User: What is the target, and where is its site? Here are the starting sequences.

Target: MSGYDRALSIFSPDGHIFQVEYALEAVKRGTCAVGVKGKNCVVLGCERRSTLKLQDTRITPSKVSKIDSHVVLSFSGLNADSRILIEKARVEAQSHRLTLEDPVTVEYLTRYVAGVQQRYTQSGGVRPFGVSTLIAGFDPRDDEPKLYQTEPSGIYSSWSAQTIGRNSKTVREFLEKNYDRKEPPATVEECVKLTVRSLLEVVQTGAKNIEITVVKPDSDIVALSSEEINQYVTQIEQEKQEQQEQDKKKKSNH

Starting binder: MEIDDLEFFEEEFLERLIEIAERGDDNEVFFFFDSDDYYYHFKLYKNSDGKYEIKLLEEYRKER

Here is the predicted structure of the unmutated complex.
């Protein structure tokens, strides 16, 4: 019972994290992000929001950032805060390579990011980051996909499929109904399709407002083109229409 | 769930941890605490009896 009693005393009068509620609200107002583990990949999907008709979306920064060759991060919440976390994560990933002579594991990087977030809840003169993250990748020389979430309080956890940001409750409900942990998507295509389906529950303006990044073993990370994403969206919409026509036929054949 | 040793944690924080552990992978969740002299790394997890426990994973002494 090494530190258990000490942990309890630490949490009593000084352990409160009162200011994280404002940070959590910033996350809930951020654009939606989704992560889905397949059998041999991890897919990150992100909502792009363009509220200005004159805004050039070609120069809008991606919501998915490569932290190291094998690990990516997406976020929901305050863009400026995310850039600070991403820079710190990149520096730590590079430092780990130099000092430990191996790339970070996904859990190590997640733990580092979460630790930075926690310190900003308890240090005087700073505020919590208004950001939650999804961190995805494969550990060096490993083929087990990894997906983690961090939140403003410094809590982090592992997920088979998860979503953060606005309308995440709707997307999460979709994932809980359509993702079977015992039978994860067997192919990259199935995993991408499930990810796009989940985002289409809340994204109303079509394929141009979706980003998809596919992570495979051995530092194989690819962002899908707009054309590829549109093909998935079109296929999914056609399947919905065909299902609705079948449902009408069953209803009218009585 | 057995939480007698957890009565010193803020109830809202503990409820958040348990919610995450119930819904996430492996029925576990990780968090930190920063004291005057130490950084602490904890795990809350569901043990083999189906009850939640908190385990200290690491502690780091702060430099002075």
């Amino acid at each position: 019972m090494s530190g258990y009693d000490r942990a309890l005393s630490i949490f009593s009068p000084d352990g409160h994290i009162f200011q994280v509620e404002y940070a959590l609200e910033a996350v809930k107002r951020g654009t939606c992000a989704v992560g889905v583990k397949g059998k041999n990949c991890v897919v990150l999907g992100c909502e792009r929001r363009s509220t200005l008709k004159l805004q050039d979306t070609r120069i809008t920064p991606s919501k998915v950032s490569k932290i190291d060759s094998h690990v990516v991060l997406s976020f929901s919440g305050l863009n400026a805060d995310s850039r600070i976390l991403i820079e710190k994560a990149r520096v730590e990933a590079q430092s780990h390579r130099l000092t430990l002579e191996d790339p970070v594991t996904v859990e190590y990087l997640t733990r580092y990011v979460a630790g930075v977030q926690q310190r900003y809840t308890q240090s005087g003169g700073v505020r919590p980051f208004g950001v939650s993250t999804l961190i995805a990748g494969f550990d060096p020389r490993d083929d087990e996909p990894k997906l983690y979430q961090t939140e403003p309080s410094g809590i982090y956890s592992s997920w088979s499929a998860q979503t953060i940001g606005r309308n995440s409750k709707t997307v999460r409900e979709f994932l809980e109904k359509n993702y079977d942990r015992k039978e994860p998507p067997a192919t990259v295509e199935e995993c991408v399709k499930l990810t796009v389906r989940s985002l289409l529950e809340v994204v109303q303006t079509g394929a141009k407002n979706i980003e998809i990044t596919v992570v495979k073993p051995d530092s194989d990370i690819v962002a899908l083109s707009s054309e590829e994403i549109n093909q998935y969206v079109t296929q999914i919409e056609q399947e919905k229409q065909e299902q609705q026509e079948q449902d009408k036929k069953k209803k009218s054949n009585h | 769930m057995e939480i007698d040793d957890l009565e010193f944690f803020e109830e809202e924080f503990l409820e958040r941890l348990i919610e995450i552990a119930e819904r996430g992978d492996d029925n576990e969740v990780f968090f930190f605490f920063d004291s005057d002299d130490y950084y602490y790394h904890f795990k809350l997890y569901k043990n083999s009896d189906g009850k939640y426990e908190i385990k200290l994973l690491e502690e780091y002494r702060k430099e002075r």

Model: The target is proteasome subunit alpha type-4, part of the eukaryotic protein-degrading machine. Its site spans the N-terminal region around Phe11, a helix running through Arg111 to Gln122, and a strand from Gly154 to Trp159, with Lys37 nearby. The 64-residue minibinder presents a helix, strands and loops. All structures and binding effects here are a model's predictions, presumably reasonable but unmeasured. Each variant is compared with the template, the best design so far.

User: What does Glu12→Asp + Phe31→Glu do to the binder?

Model: Glu12 sits in the helix near the target's like-charged Glu21, and strand residue Phe31 grazes target Gly154 and Ile155. Predicted binding is much weaker, and no reliable docking emerges. A charge beside a hydrophobic patch may be costly, though either replacement could be responsible. The starting design remains the template.

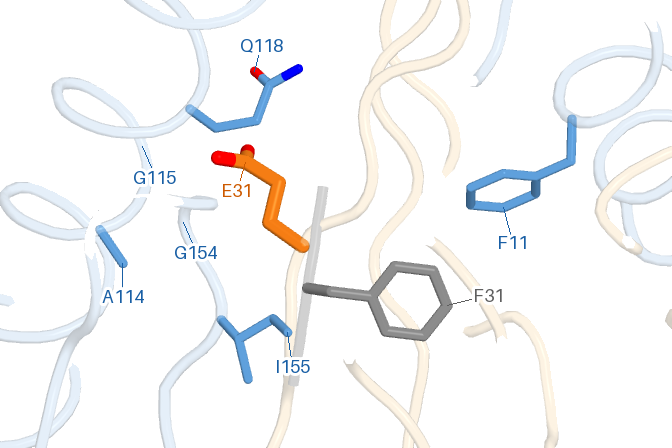
Phe31→Glu, overlaid on the earlier pose near target Phe11, Gly154 and Ile155, with the old side chain gray, the new orange and target residues blue. Dashes in these pictures mark polar contacts in a single prediction; the text counts only contacts that most of the models share.

User: What about Arg23→His + Ile54→Val?

Model: Arg23, in the binder's helix, lies against target Trp159 and Arg172 and forms a salt bridge with Glu176. Strand residue Ile54 brushes target Tyr4. The pair is predicted to be harmless but no improvement, so it is not kept. His23 retains Trp159 and a backbone hydrogen bond to Arg181, while Val54 has no lasting contact. Losing the salt bridge may be offset by escaping Arg172's repulsion.

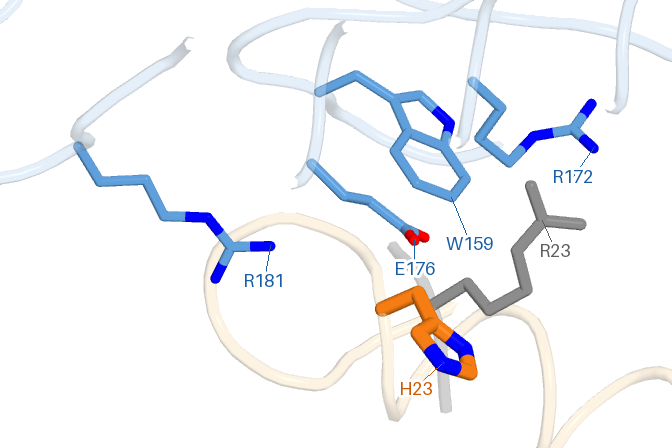
Arg23→His beside target Trp159, Arg172, Glu176 and Arg181.

User: And Val29→Leu + Glu59→Asp?

Model: Both are in binder strands: Val29 lightly touches target Ile155 through Ser157, and Glu59 makes no consistent contact. This is a clear predicted loss, and the template stays. Leu29 presses on Ile155, but the binder shifts, parting its Phe13 from Ile155 and its Asp25 from target Lys37. The longer side chain may crowd the pairing between binder and target strands.

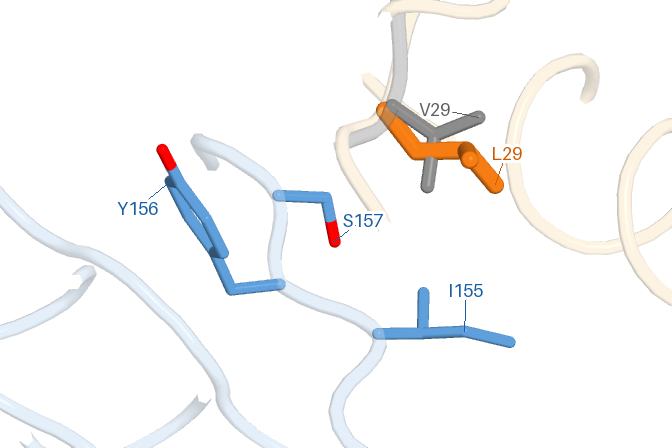
Val29→Leu with target Ile155, Tyr156 and Ser157.

User: How does Arg23→Tyr + Asp25→Glu fare?

Model: Arg23 has the contacts just described. Binder loop residue Asp25 forms a salt bridge with target Lys37 and hydrogen-bonds to Ser158 and Ser160. Predicted affinity is essentially unchanged, so neither is adopted. Tyr23 keeps the same contacts as histidine, again suggesting that the Glu176 bridge is dispensable. Glu25 preserves the Lys37 bridge and bonds to both serines.

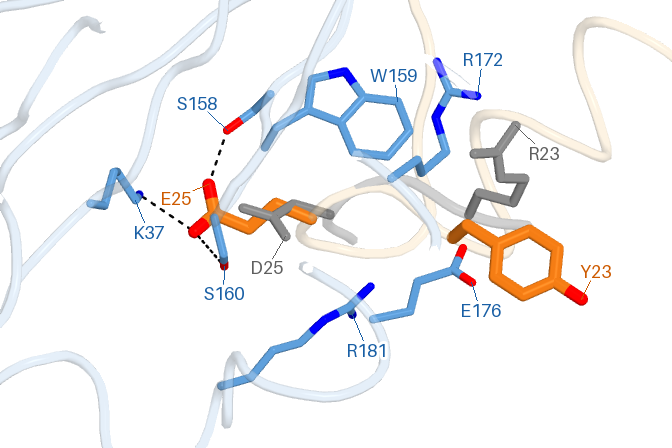
Arg23→Tyr + Asp25→Glu among target Lys37, Ser158, Trp159 and Glu176.

User: What happens with Gly24→Ala + Asp25→Glu?

Model: Gly24, in the same binder loop, only skims target Ser158, Trp159 and Arg181, while Asp25 engages Lys37 and the serines. Predicted binding is much stronger, and this becomes the template. Ala24 rests its methyl group on Trp159, and Glu25 holds the polar network. Since Glu25 brought no gain alongside Tyr23, alanine plausibly matters, adding nonpolar contact and stiffening the loop, but it is not tested alone.

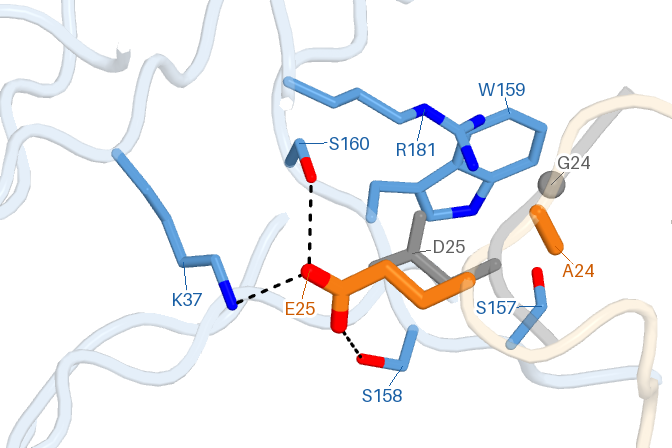
Gly24→Ala + Asp25→Glu against target Lys37, Ser158, Trp159 and Ser160.

User: What of Phe13→Tyr + Phe33→Leu?

Model: Phe13, on the binder's helix, touches target Phe11 and Ile155, and strand residue Phe33 covers target Ala7, Ile10 and Phe11. The variant is about level by the score and is set aside. Tyr13 keeps only Ile155, and Leu33 just brushes Ile10 and Gln118. The contacts do not explain why this thinner packing is tolerated.

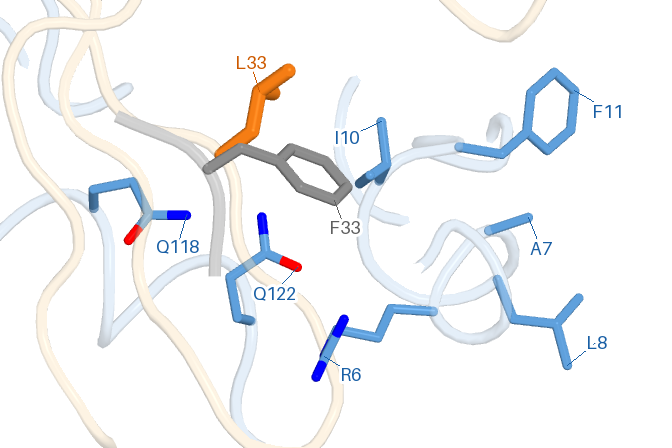
Phe33→Leu near target Ala7, Ile10, Phe11 and Gln118.

User: How about Glu25→Gln + His41→Met?

Model: Glu25 pairs with target Lys37 and bonds to both serines. His41, in a binder strand, lies on target Arg111 and hydrogen-bonds to Tyr156. Predicted affinity is lower, so the template stands. Gln25 reduces the salt bridge to a hydrogen bond and loses Ser160 and Trp159, while Met41 touches both its neighbours without bonding. Either lost polar interaction could account for the drop.

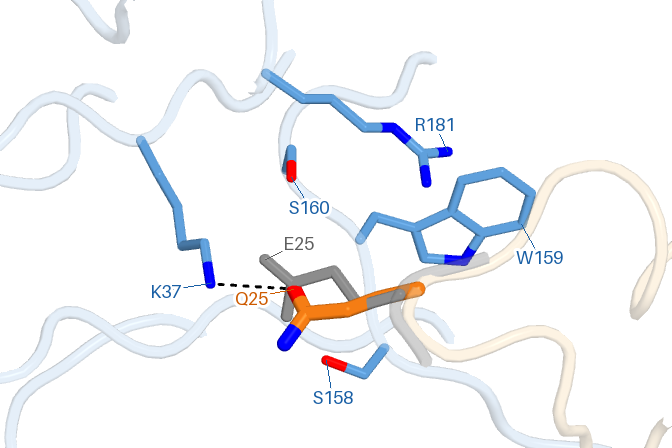
Glu25→Gln with target Lys37, Ser158, Trp159 and Ser160.

User: And Met1→Phe + Ala24→Ile?

Model: The binder's first residue lies on target Tyr4, and Ala24 on target Trp159. The result is a large predicted loss, and both are discarded. Phe1 finds no stable partner. Ile24 still touches Trp159, but the binder's Glu25 loses Lys37 and its bonds to Ser158. A bulky branched residue probably displaces the loop, although Phe1 may contribute.

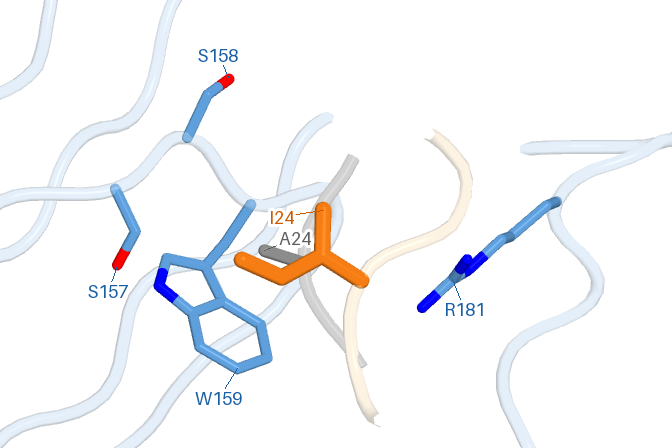
Ala24→Ile near target Ser158, Trp159 and Arg181.

User: What does Ala24→Gly + Phe32→Val do?

Model: Ala24 rests on target Trp159, and binder strand residue Phe32 nestles among target Arg111, Ala114, Gly115, Gln118 and Tyr156. The pair is predicted to be harmful and is dropped. Gly24 hardly reaches Trp159, Val32 keeps only Arg111, and the binder's Glu25 again leaves Lys37. Both replacements remove nonpolar surface, so both may share the cost.

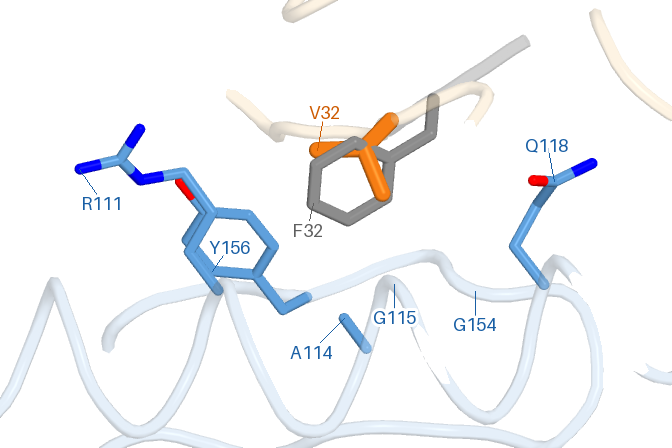
Phe32→Val among target Arg111, Ala114, Gly115, Gln118 and Tyr156.

User: What about Phe9→Trp + Glu28→Pro?

Model: Binder loop residue Phe9 contacts target Leu8, and Glu28, in a binder strand, grazes target Ser157. The variant is far inferior by the score, leaving the template in place. Trp9 lies on target Phe11 and Pro13, and Pro28 still grazes Ser157. The binder's Glu25 swaps Lys37 for Arg181 and loses its backbone bond to Ser158. Proline may distort the adjoining loop, though the larger ring could also move the binder.

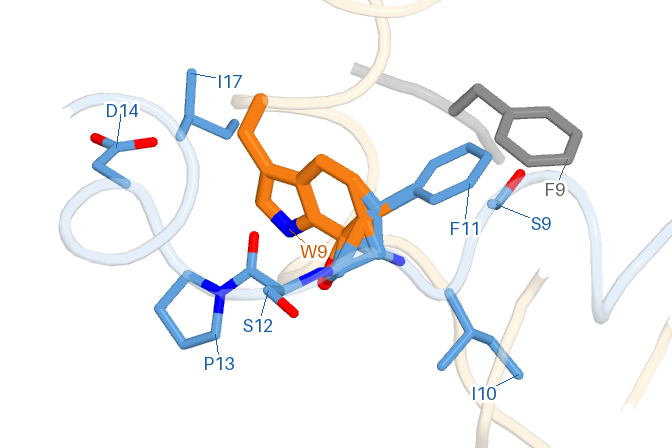
Phe9→Trp near target Phe11 and Pro13, with the old binder overlaid on the new pose.

User: And Ile20→Met + Tyr39→Thr?

Model: Ile20, in the binder's helix, sits on target Ile155, and strand residue Tyr39 just reaches target Arg119. Predicted binding is weaker, so neither is retained. Met20 touches both Ile155 and Glu151, while Thr39 has no regular partner. The contacts offer no clear cause, though flexible methionine may fit less snugly than isoleucine.

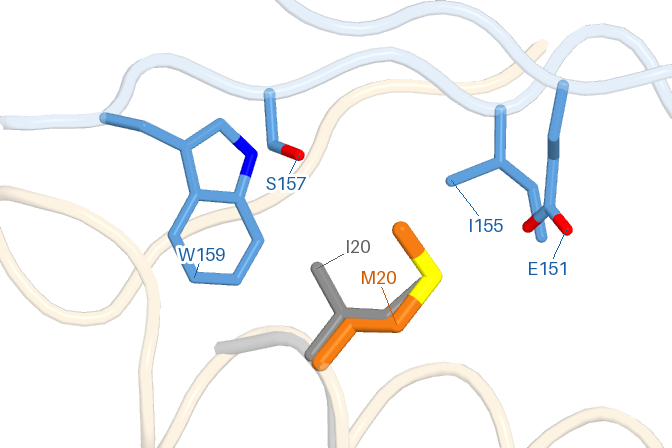
Ile20→Met beside target Glu151 and Ile155.

User: How does Phe8→Tyr + Phe9→Tyr compare?

Model: Both binder loop rings lie against target Leu8. There is no real predicted gain or loss, and the template holds. Tyr8 loses steady contact, while Tyr9 settles on target Phe11. This loop seems able to rearrange around the added hydroxyls at little cost.

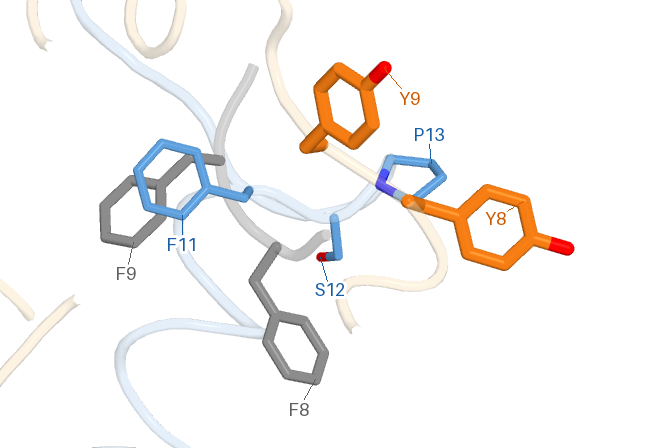
Phe8→Tyr + Phe9→Tyr near target Phe11, Ser12 and Pro13, with the old binder overlaid on the new pose.

User: What happens with Asp4→Val + Tyr39→Arg?

Model: Asp4, in a binder loop, has no lasting target contact, and Tyr39 only grazes target Arg119. Predicted affinity is clearly higher, making this the new template. Arg39 hydrogen-bonds to target Gln118 and the backbone of Gly115, despite the positive Arg119 nearby. Val4 brushes target Tyr4, and the binder's Phe42 gains target Phe11. Arginine's long reach and hydrogen-bond donors are the likeliest explanation, though valine's share is unknown.

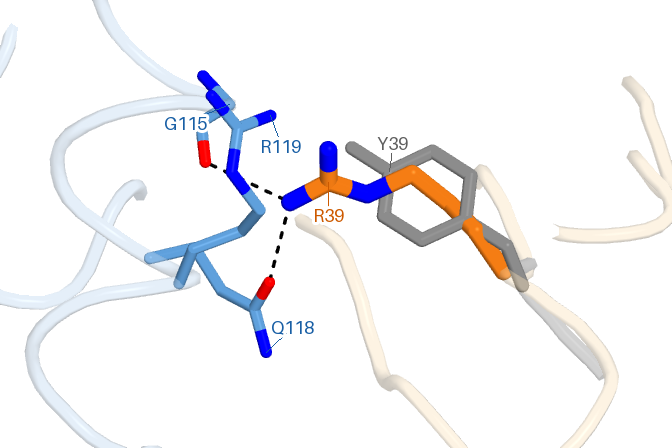
Tyr39→Arg with target Gly115, Gln118 and Arg119.

User: What of Phe8→Ala + Asp34→Gln?

Model: Binder Phe8 now covers target Tyr4, Leu8 and Phe11, and strand residue Asp34 bonds through its backbone to target Gln122. Predicted binding is about the same, so neither is carried forward. Ala8 keeps only Leu8, and Gln34 leans on Gln122 without that bond. As with tyrosine, position 8 appears tolerant.

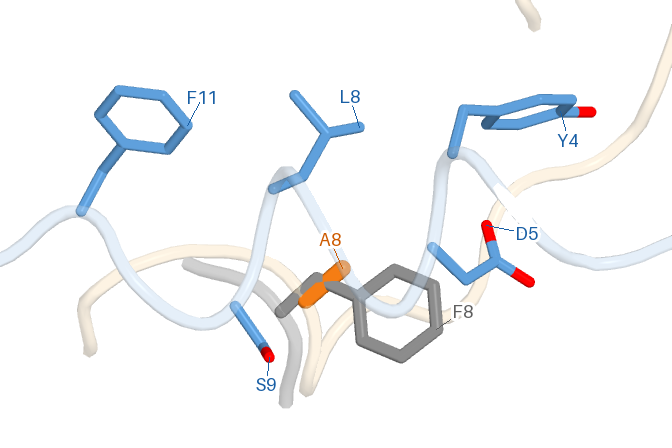
Phe8→Ala near target Tyr4, Leu8 and Phe11.

User: And Glu2→Ile + Ile3→Leu?

Model: In the binder's first strand, Glu2 lies on target Tyr4 and Ile3 skims it. The variant ties with the template by the score and is not adopted. Both new side chains make only glancing contact with Tyr4, suggesting that this edge contributes little.

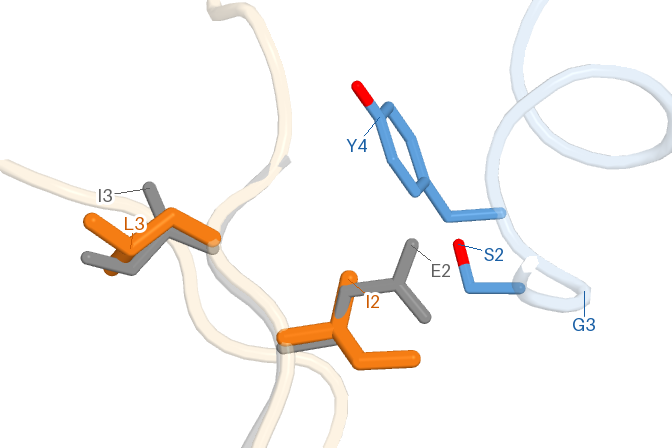
Glu2→Ile + Ile3→Leu beside target Ser2, Gly3 and Tyr4.

User: How about Glu10→Asp + Asp34→Gln?

Model: Binder loop residue Glu10 rests on target Pro13, and Asp34 has its backbone bond to target Gln122. These are predicted to be harmless, without benefit, so the template stays. The shorter Asp10 only brushes target Ser12 and Ile17. Gln34 touches Gln122 and here keeps the bond, which needs no particular side chain.

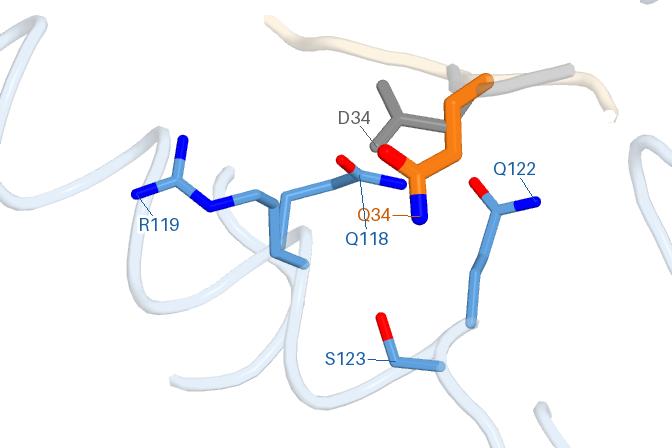
Asp34→Gln near target Gln118, Arg119 and Gln122.

User: What does Ile3→Leu + Asp34→Gln do?

Model: Binder Ile3 grazes target Tyr4, and Asp34 bonds to target Gln122. Predicted affinity hardly moves, and the template is unchanged. Leu3 remains marginal, and Gln34 again bonds to and touches Gln122. The binder's Phe8 and Phe9 leave target Phe11 and its Glu10 leaves Pro13, further suggesting that this loop's exact contacts matter little.

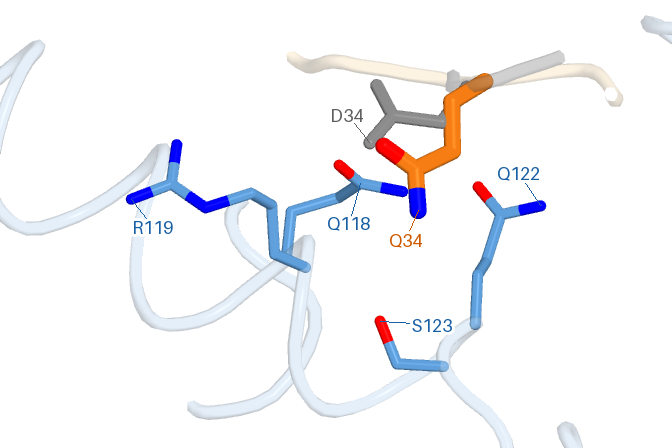
Asp34→Gln with target Gln118, Gln122 and Ser123.

User: Which design is best overall?

Model: The one carrying Asp4→Val + Gly24→Ala + Asp25→Glu + Tyr39→Arg. Its modelled interface is confident, and its predicted binding is much stronger than the starting design's.

Its sequence is: MEIVDLEFFEEEFLERLIEIAERAEDNEVFFFFDSDDYRYHFKLYKNSDGKYEIKLLEEYRKER

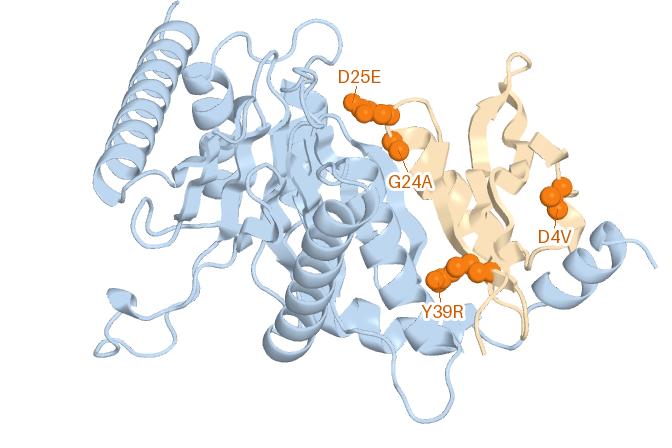
The final complex, with the target pale blue, the binder pale orange and side chains that differ from the start as orange spheres.

User: What does this target want from a binder?

Model: The predictions favor pairing with the target's strand, through backbone bonds from binder Phe30 to Tyr156 and from binder Glu25 to Ser158. They favor a small nonpolar residue at binder position 24 against Trp159, and an acid at 25 facing Lys37. Hydrophobic binder residues Phe13, Leu17, Ile20 and Phe31 surround target Ile155. Against the target's helix, the preferred binder has a large ring at 32, arginine at 39 reaching Gly115 and Gln118, and histidine at 41, which also bonds to Tyr156. Binder positions 2, 3, 8, 10, 23 and 34 tolerate the replacements tried.

Because replacements come in pairs, individual blame is an inference. Still, the predictions argue against charge at binder position 31, extra bulk at 24 or 29, proline at 28, a small residue at 32, and anything that pulls the acid at 25 away from target Lys37.